# A nanobody at a tryptophan site on a TPR protein

A tryptophan on a helix, with phenylalanine, isoleucine and leucine side chains nearby, marks this site on the TPR repeat-containing protein of Nitratireductor pacificus. All structures here are computed, and every change in binding is a prediction rather than a measurement.

Target: MMHEELKPTEQAAFDRANRGIELGVDAKHAQSLEEWRAATEIVGSGDVREDLAQWVKSGYGAALYDTGAYAEAIEIALETLQWSEAQRSVLSLLTVARSQLALGYTDAAKPYLQKIHERIGADIYEQFEDDKHATIRSAL

Starting nanobody, numbered sequentially along its chain: QVQLVESGGALVQPGGSLRLSCAASGFTSIFSYMRWYRQAPGKEREWVAGMTLDIDFKSYEDSVKGRFTISRDDARNTVYLQMNSLKPEDTAVYYCNVKSSKNYWGQGTQVTVSS

The predicted pose of the binder on its target:
């Protein structure tokens, strides 16, 4: 007996997110974003597990960042922040902080950078391009 | 530092089985999805299977469905790929991958299925 069988809508959303990840690995960010957008629409309109919905939306926020849609990335990542932190994940924190730095909002990024550093220590520097490292050191 | 280490690749006969492991070292709080890829000589890298790390969802490329099973040790950040009913076309270097701000790849493990 299968106790963990996915609902069709859950499987559909997951399959779209998976294609989004694959495209993102290949740096096809615009195509990746469209798959993540589709996955997000499915979880927003269907009866799906809340953890899947949050997982999909957190990936969508990261995909928005990858295309340079920084303001929208912040908006989406803030919606998933509480869930992401409950999972001990820094993904939503990273999306917010990276997008704020890209927009020049250094003061707004400080509390997020500090939370990331609390969770991963010096490994925070691997998560940002080299030209952001001085700003990160200053914020910490 | 994040590092991924694959193991378990070997030479096997068609119809045989192998289990691959992908162990992550360093921090783990940036990972939400771990994936297996493979690359045969002269071919493009292809996605094989993926598994979320914080929810229980799995997905497979069509040609491996029913033959390959992805699983994990929840406490150890290790993902496994159980490969059954192996075929010569499964011959490839198998890589594990995670993505956060960067793509992280292991060095790969060779699987050879001799006809």
């Amino acid at each position: 007996m299968m106790h963990e069988e996915l609902k069709p809508t859950e499987q559909a959303a997951f399959d779209r997110a998976n294609r989004g990840i694959e495209l993102g690995v290949d740096a096809k960010h615009a195509q990746s974003l469209e798959e993540w957008r589709a996955a997000t629409e499915i979880v927003g309109s269907g009866d799906v597990r809340e953890d899947l919905a949050q997982w999909v939306k957190s990936g969508y926020g990261a995909a928005l960042y990858d295309t340079g849609a920084y303001a929208e990335a912040i908006e989406i990542a803030l919606e998933t922040l509480q869930w992401s932190e409950a999972q001990r994940s820094v993904l939503s924190l990273l999306t917010v902080a990276r997008s704020q730095l890209a927009l020049g909002y250094t003061d707004a990024a400080k509390p997020y950078l500090q939370k990331i550093h609390e969770r991963i220590g010096a490994d925070i520097y691997e998560q940002f391009e080299d030209d952001k490292h001085a700003t990160i050191r200053s914020a910490l | 530092q994040v590092q991924l280490v694959e193991s378990g690749g070997a030479l096997v006969q068609p119809g045989g089985s192998l289990r691959l492991s992908c162990a992550a070292s360093g921090f783990t709080s940036i990972f939400s999805y771990m994936r297996w890829y493979r690359q045969a000589p002269g071919k493009e890298r292809e996605w094989v299977a993926g598994m979320t790390l914080d929810i229980d969802f799995k997905s497979y490329e069509d040609s491996v469905k029913g033959r390959f099973t992805i699983s994990r040790d929840d406490a150890r950040n290790t993902v496994y790929l159980q490969m059954n009913s192996l075929k010569p076309e499964d011959t490839a270097v198998y890589y594990c991958n995670v993505k956060s701000s960067k793509n992280y790849w292991g060095q790969g493990t060779q699987v050879t299925v001799s006809s």

That tryptophan, target Trp55, meets the binder's CDR1 and CDR2 loops, while CDR3 hydrogen-bonds to target Glu126 and Gln127. Each round alters the incumbent, the best design so far.

## 1. S29F + D54G

S29F + D54G is predicted to weaken binding greatly. Binder Ser29 in CDR1 shares a backbone hydrogen bond with target Val90, while Asp54 in CDR2 only grazes the target. The variant cannot be placed reliably, so contacts offer no explanation.

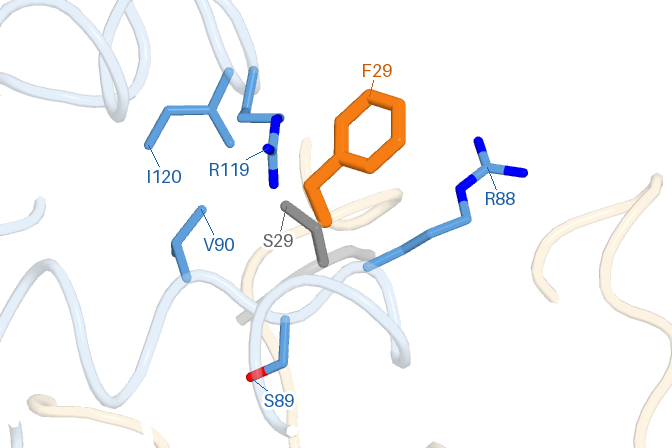
S29F near target Arg88, Ser89 and Val90, with the old side chain gray, the new one orange and target residues blue. Throughout, dashed lines are the polar contacts of just the one model drawn; the text follows the consensus of the predictions, so the two can differ.

## 2. S29P + S100W

S29P + S100W is computed to be unfavorable. Binder Pro29, which has no amide hydrogen, loses the backbone bond to target Val90. In CDR3, Trp100 trades a hydrogen bond to target Gln127 for packing against it, Val90 and Leu94, apparently too little compensation.

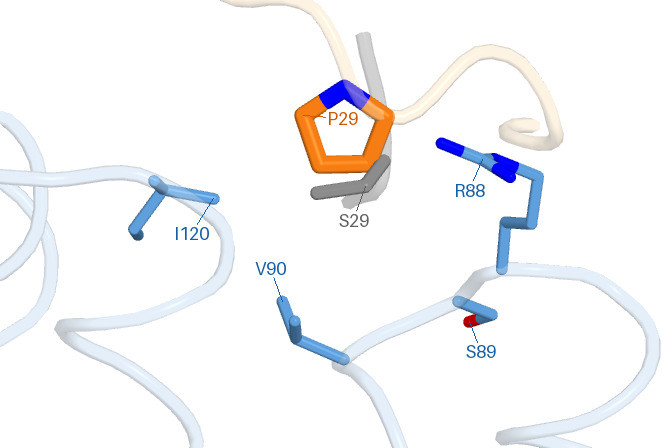
S29P beside target Arg88, Ser89 and Val90.

## 3. S101D + N103P + Y104N

With S101D + N103P + Y104N in CDR3, predicted affinity decreases. Binder Pro103 still rests on target Val25, but positions 101 and 104 lose their hydrogen bonds to the target's Glu126–Gln127 patch, plausibly loosening the loop. The starting design remains the incumbent.

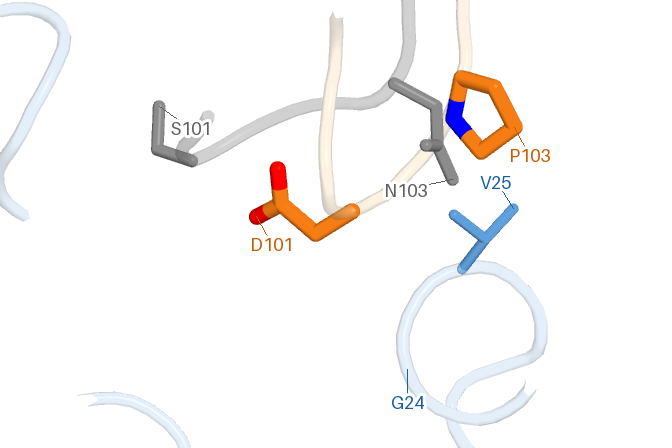
S101D and N103P near target Gly24 and Val25, with the old binder overlaid on the new pose.

## 4. F57M + N97F

F57M + N97F is predicted to strengthen binding, and both substitutions carry forward. In CDR3, Phe97 packs against target Val25, which asparagine only brushed, giving a nonpolar residue a suitable partner. In CDR2, Met57 keeps target Leu6 and Phe14 but releases Arg49 and Leu52. Neither substitution can be credited alone.

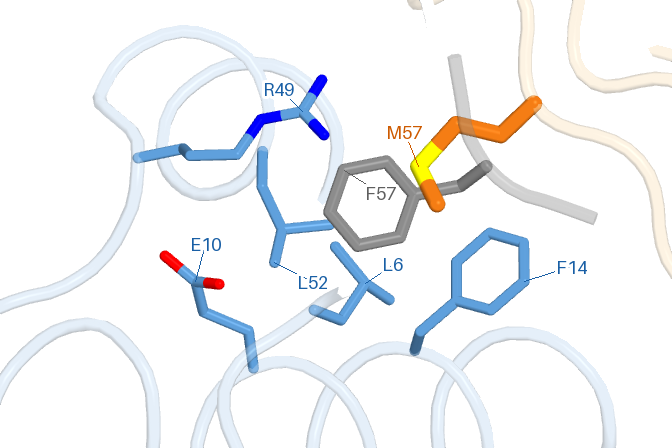
F57M among target Leu6, Phe14, Arg49 and Leu52.

## 5. S29D + K102M

The S29D + K102M variant is predicted to bind worse. Binder Asp29 gains a salt bridge to target Arg119. In CDR3, however, Met102 lacks lysine's amino group and loses the hydrogen bond to the target's Glu126 backbone. Bonds from binder Ser100 and Ser101 to target Gln127 also break, perhaps outweighing the new bridge.

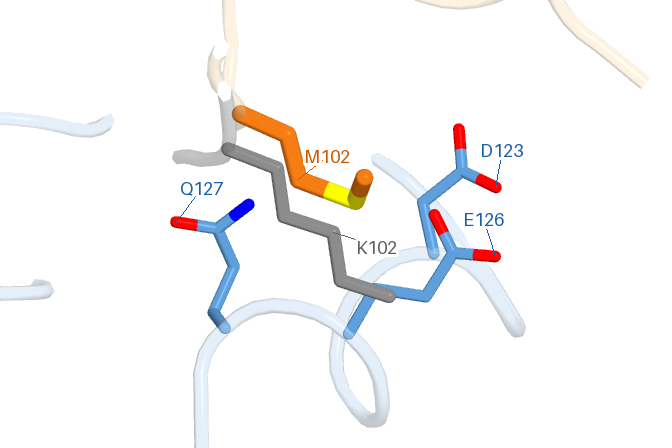
K102M near target Glu126 and Gln127, with the old binder overlaid on the new pose.

## 6. S29F + M57Y

S29F + M57Y is computed to be unfavorable. Binder Phe29 finds no stable partner, and neighboring Ile30 leaves target Val90. Binder Tyr57 touches target Leu6 and Phe14 just as methionine does, so neither ring adds packing.

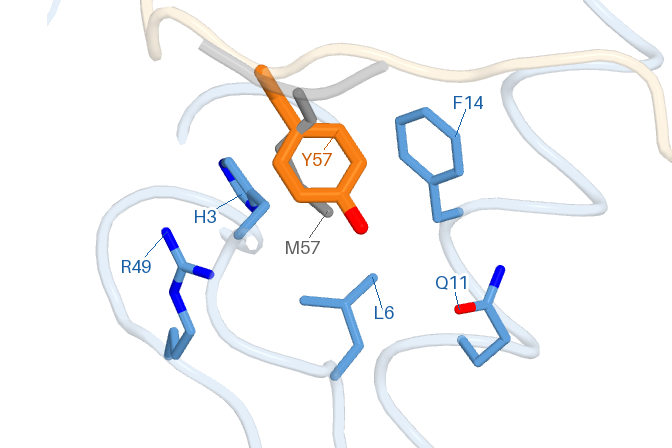
M57Y beside target Leu6 and Phe14.

## 7. S29G + Y33W + F97M

S29G + Y33W + F97M leaves predicted affinity about the same, and the incumbent stays. In CDR1, Trp33 keeps target Ile21 but loses Trp36 and Trp55, while binder Met97 still covers target Val25. Binder Gly29 contributes little contact, though adjacent Thr28 gains hydrogen bonds to target Asp123. Gains and losses may cancel.

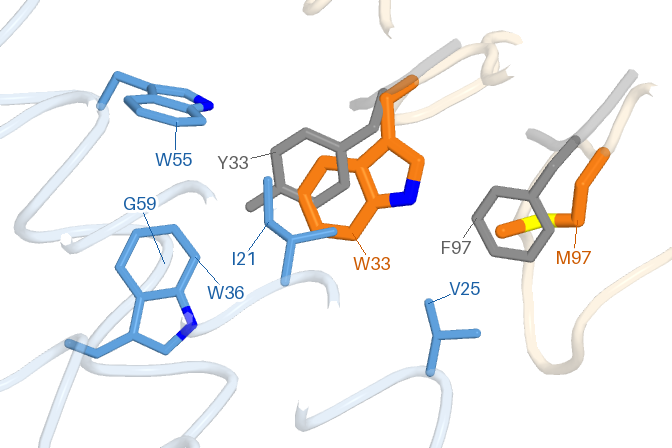
Y33W and F97M with target Ile21, Val25, Trp36 and Trp55.

## 8. S32D + D56Y

S32D + D56Y is predicted to weaken binding. In CDR2, Tyr56 gives up aspartate's hydrogen bonds to target His3 and leans on Met1. In CDR1, Asp32 brings a charge close to nonpolar target Leu91. Either could be costly.

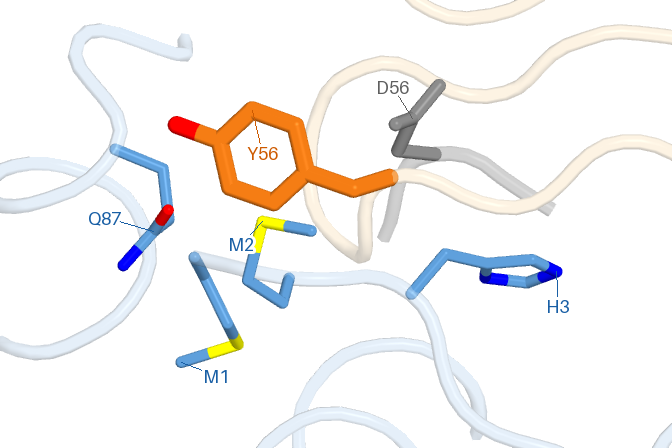
D56Y near target Met1 and His3.

## 9. R35E + S59Y

With R35E + S59Y, predicted affinity decreases sharply. Arg35 in CDR1 hydrogen-bonds to target Asn18, packs against Ile21 and forms a salt bridge with Glu22. A glutamate there could repel Glu22, and binder Tyr59 could crowd target Phe14, which serine already touches. Without a dependable pose for the variant, both ideas remain conjecture.

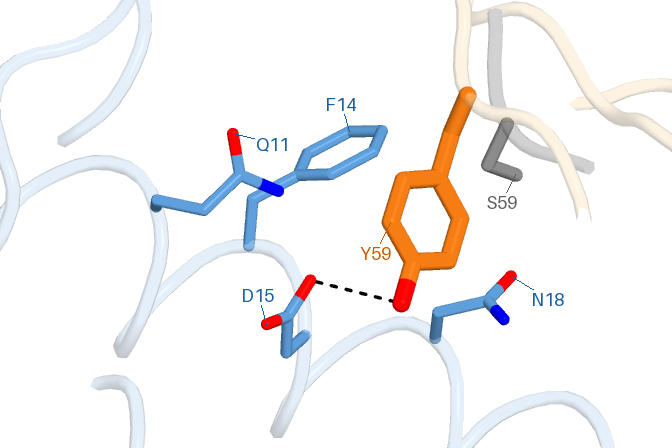
S59Y beside target Phe14, Asp15 and Asn18.

## 10. Y33D + I55L + S59G

The Y33D + I55L + S59G variant is predicted to bind worse. Binder Asp33 surrenders tyrosine's packing against target Ile21, Trp36 and Trp55, and binder Gly59 scarcely reaches target Phe14. Binder Leu55 exchanges target Phe14 for Leu52. Poorer coverage of the nonpolar surface is a likely cause.

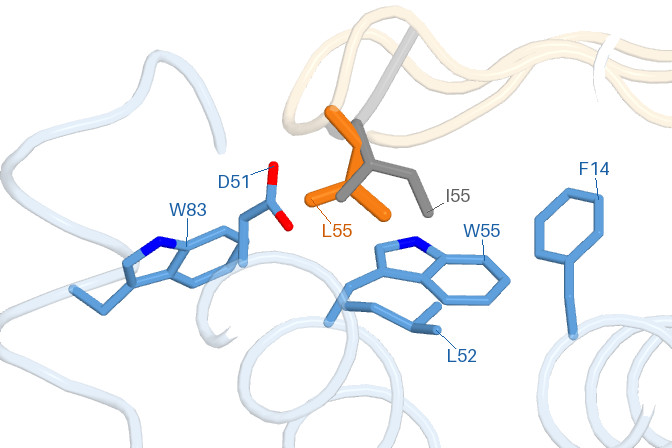
I55L among target Phe14, Leu52, Trp55 and Trp83.

## 11. S32A + D54G

S32A + D54G is computed to be favorable and gives the new incumbent. Binder Ala32 settles against target Leu91. Binder Gly54 loses packing against target Trp55 and Trp83, but removing a carboxylate from beside those rings may help. D54G also appears in round 1, which casts suspicion on S29F there, although the backgrounds differ.

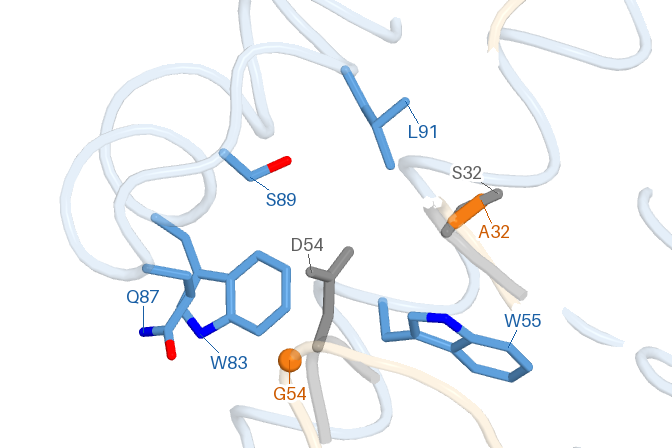
D54G and S32A with target Trp55, Trp83 and Leu91.

## 12. T52Y

With T52Y alone, predicted affinity increases, and the substitution is kept. Threonine at this CDR2 position reaches only target Trp55. Tyrosine also spans target Phe14 and Ile21 and hydrogen-bonds to Asn18. A ring with a polar tip appears well suited to this nonpolar patch bordered by an amide.

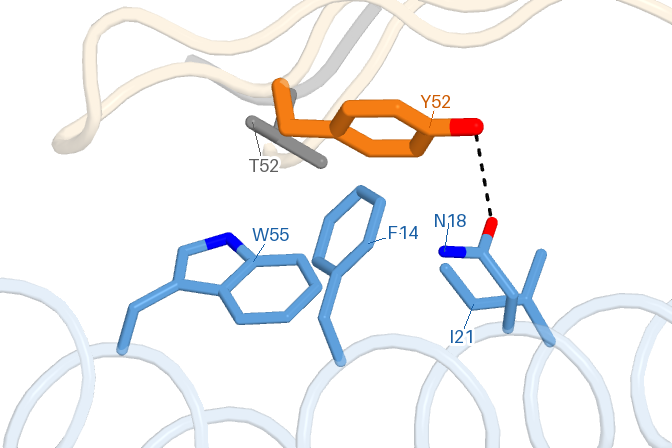
T52Y among target Phe14, Asn18, Ile21 and Trp55.

## 13. S29N + I30V + S100G

S29N + I30V + S100G is computed to be roughly neutral and is not kept. Binder Asn29 preserves the backbone bond to target Val90, present again in the incumbent, and binder Val30 still meets target Ile120. Binder Gly100 loses the hydrogen bond to target Gln127, suggesting that this particular bond is dispensable here.

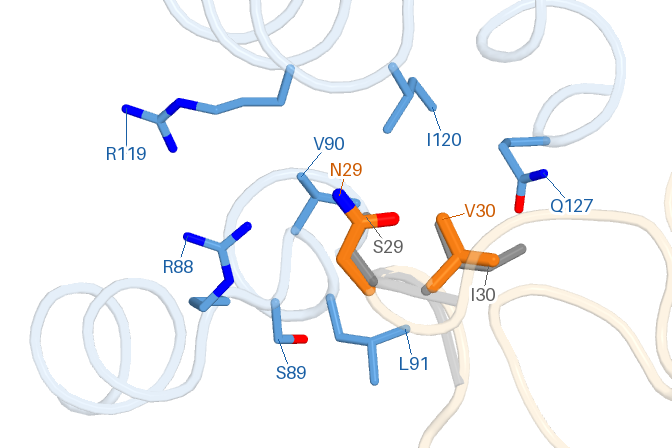
I30V and S29N near target Val90, Ile120 and Gln127.

## 14. A32S + I55F + D56S

A32S + I55F + D56S is predicted to strengthen binding, and all are kept. The restored binder Ser32 hydrogen-bonds to target Trp55 and packs against Leu91. Binder Phe55 leaves target Trp55 but extends to Leu6 and Arg49. Binder Ser56 exchanges target His3 for hydrogen bonds to Arg49 and Asp51; a neutral residue may approach that acid more easily. The individual contributions are unresolved.

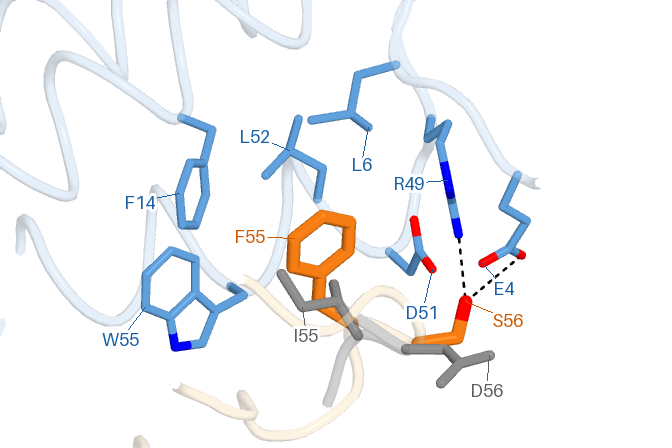
I55F and D56S with target Leu6, Phe14, Arg49 and Asp51.

## 15. Y52F

The Y52F variant is predicted to bind far worse. Binder Phe52 keeps target Phe14 and Trp55 and adds Ile21, yet binder Ser32 and Tyr33 lose their hold on target Trp55. The incumbent already lacks the hydrogen bond from Tyr52 to target Asn18, so direct contacts do not explain the penalty. The hydroxyl may help position the loops.

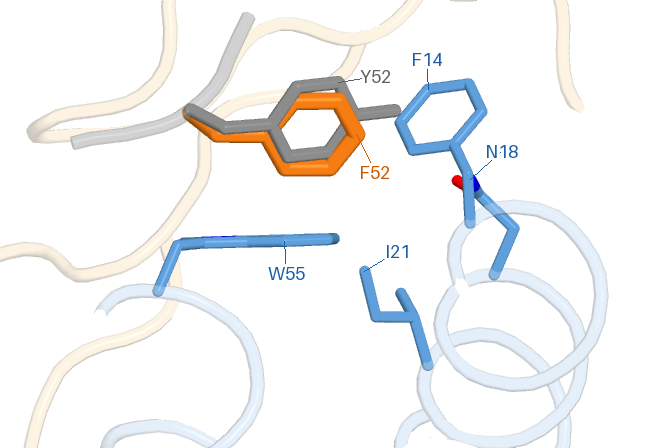
Y52F among target Phe14, Asn18, Ile21 and Trp55.

## What the target wants

The best design comes from round 14. It carries T52Y + D54G + I55F + D56S + F57M + N97F and is predicted to bind far better than the start, with a confidently modelled interface.

Final nanobody: QVQLVESGGALVQPGGSLRLSCAASGFTSIFSYMRWYRQAPGKEREWVAGMYLGFSMKSYEDSVKGRFTISRDDARNTVYLQMNSLKPEDTAVYYCFVKSSKNYWGQGTQVTVSS

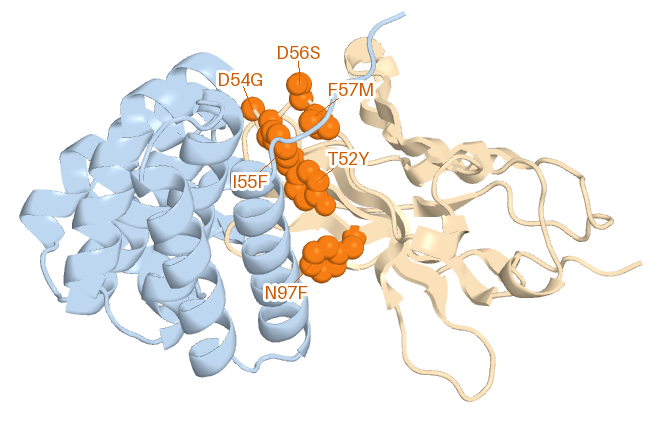
The final complex, with the target pale blue, the binder pale orange and side chains that differ from the start as orange spheres.

The predictions favor broad coverage of target Leu6, Phe14, Ile21 and Trp55 by aromatic side chains at binder positions 33, 52 and 55 and methionine at 57. Binder Phe97 supplies similar cover for target Val25. Tyrosine at 52, hydroxyl included, has the firmest support; the other preferences are inferred from combined substitutions.

Around this core, they favor small, neutral residues at binder positions 32, 54 and 56, and binder Arg35 opposite target Glu22. They also favor keeping the backbone bond from binder position 29 to target Val90, and the hydrogen bonds from Ser101, Lys102 and Tyr104 in CDR3 to target Glu126 and Gln127.

On the binder, the predictions argue against phenylalanine at 52 and, less certainly, against phenylalanine or proline at 29 and acidic residues at 29, 32, 33, 35 or 101.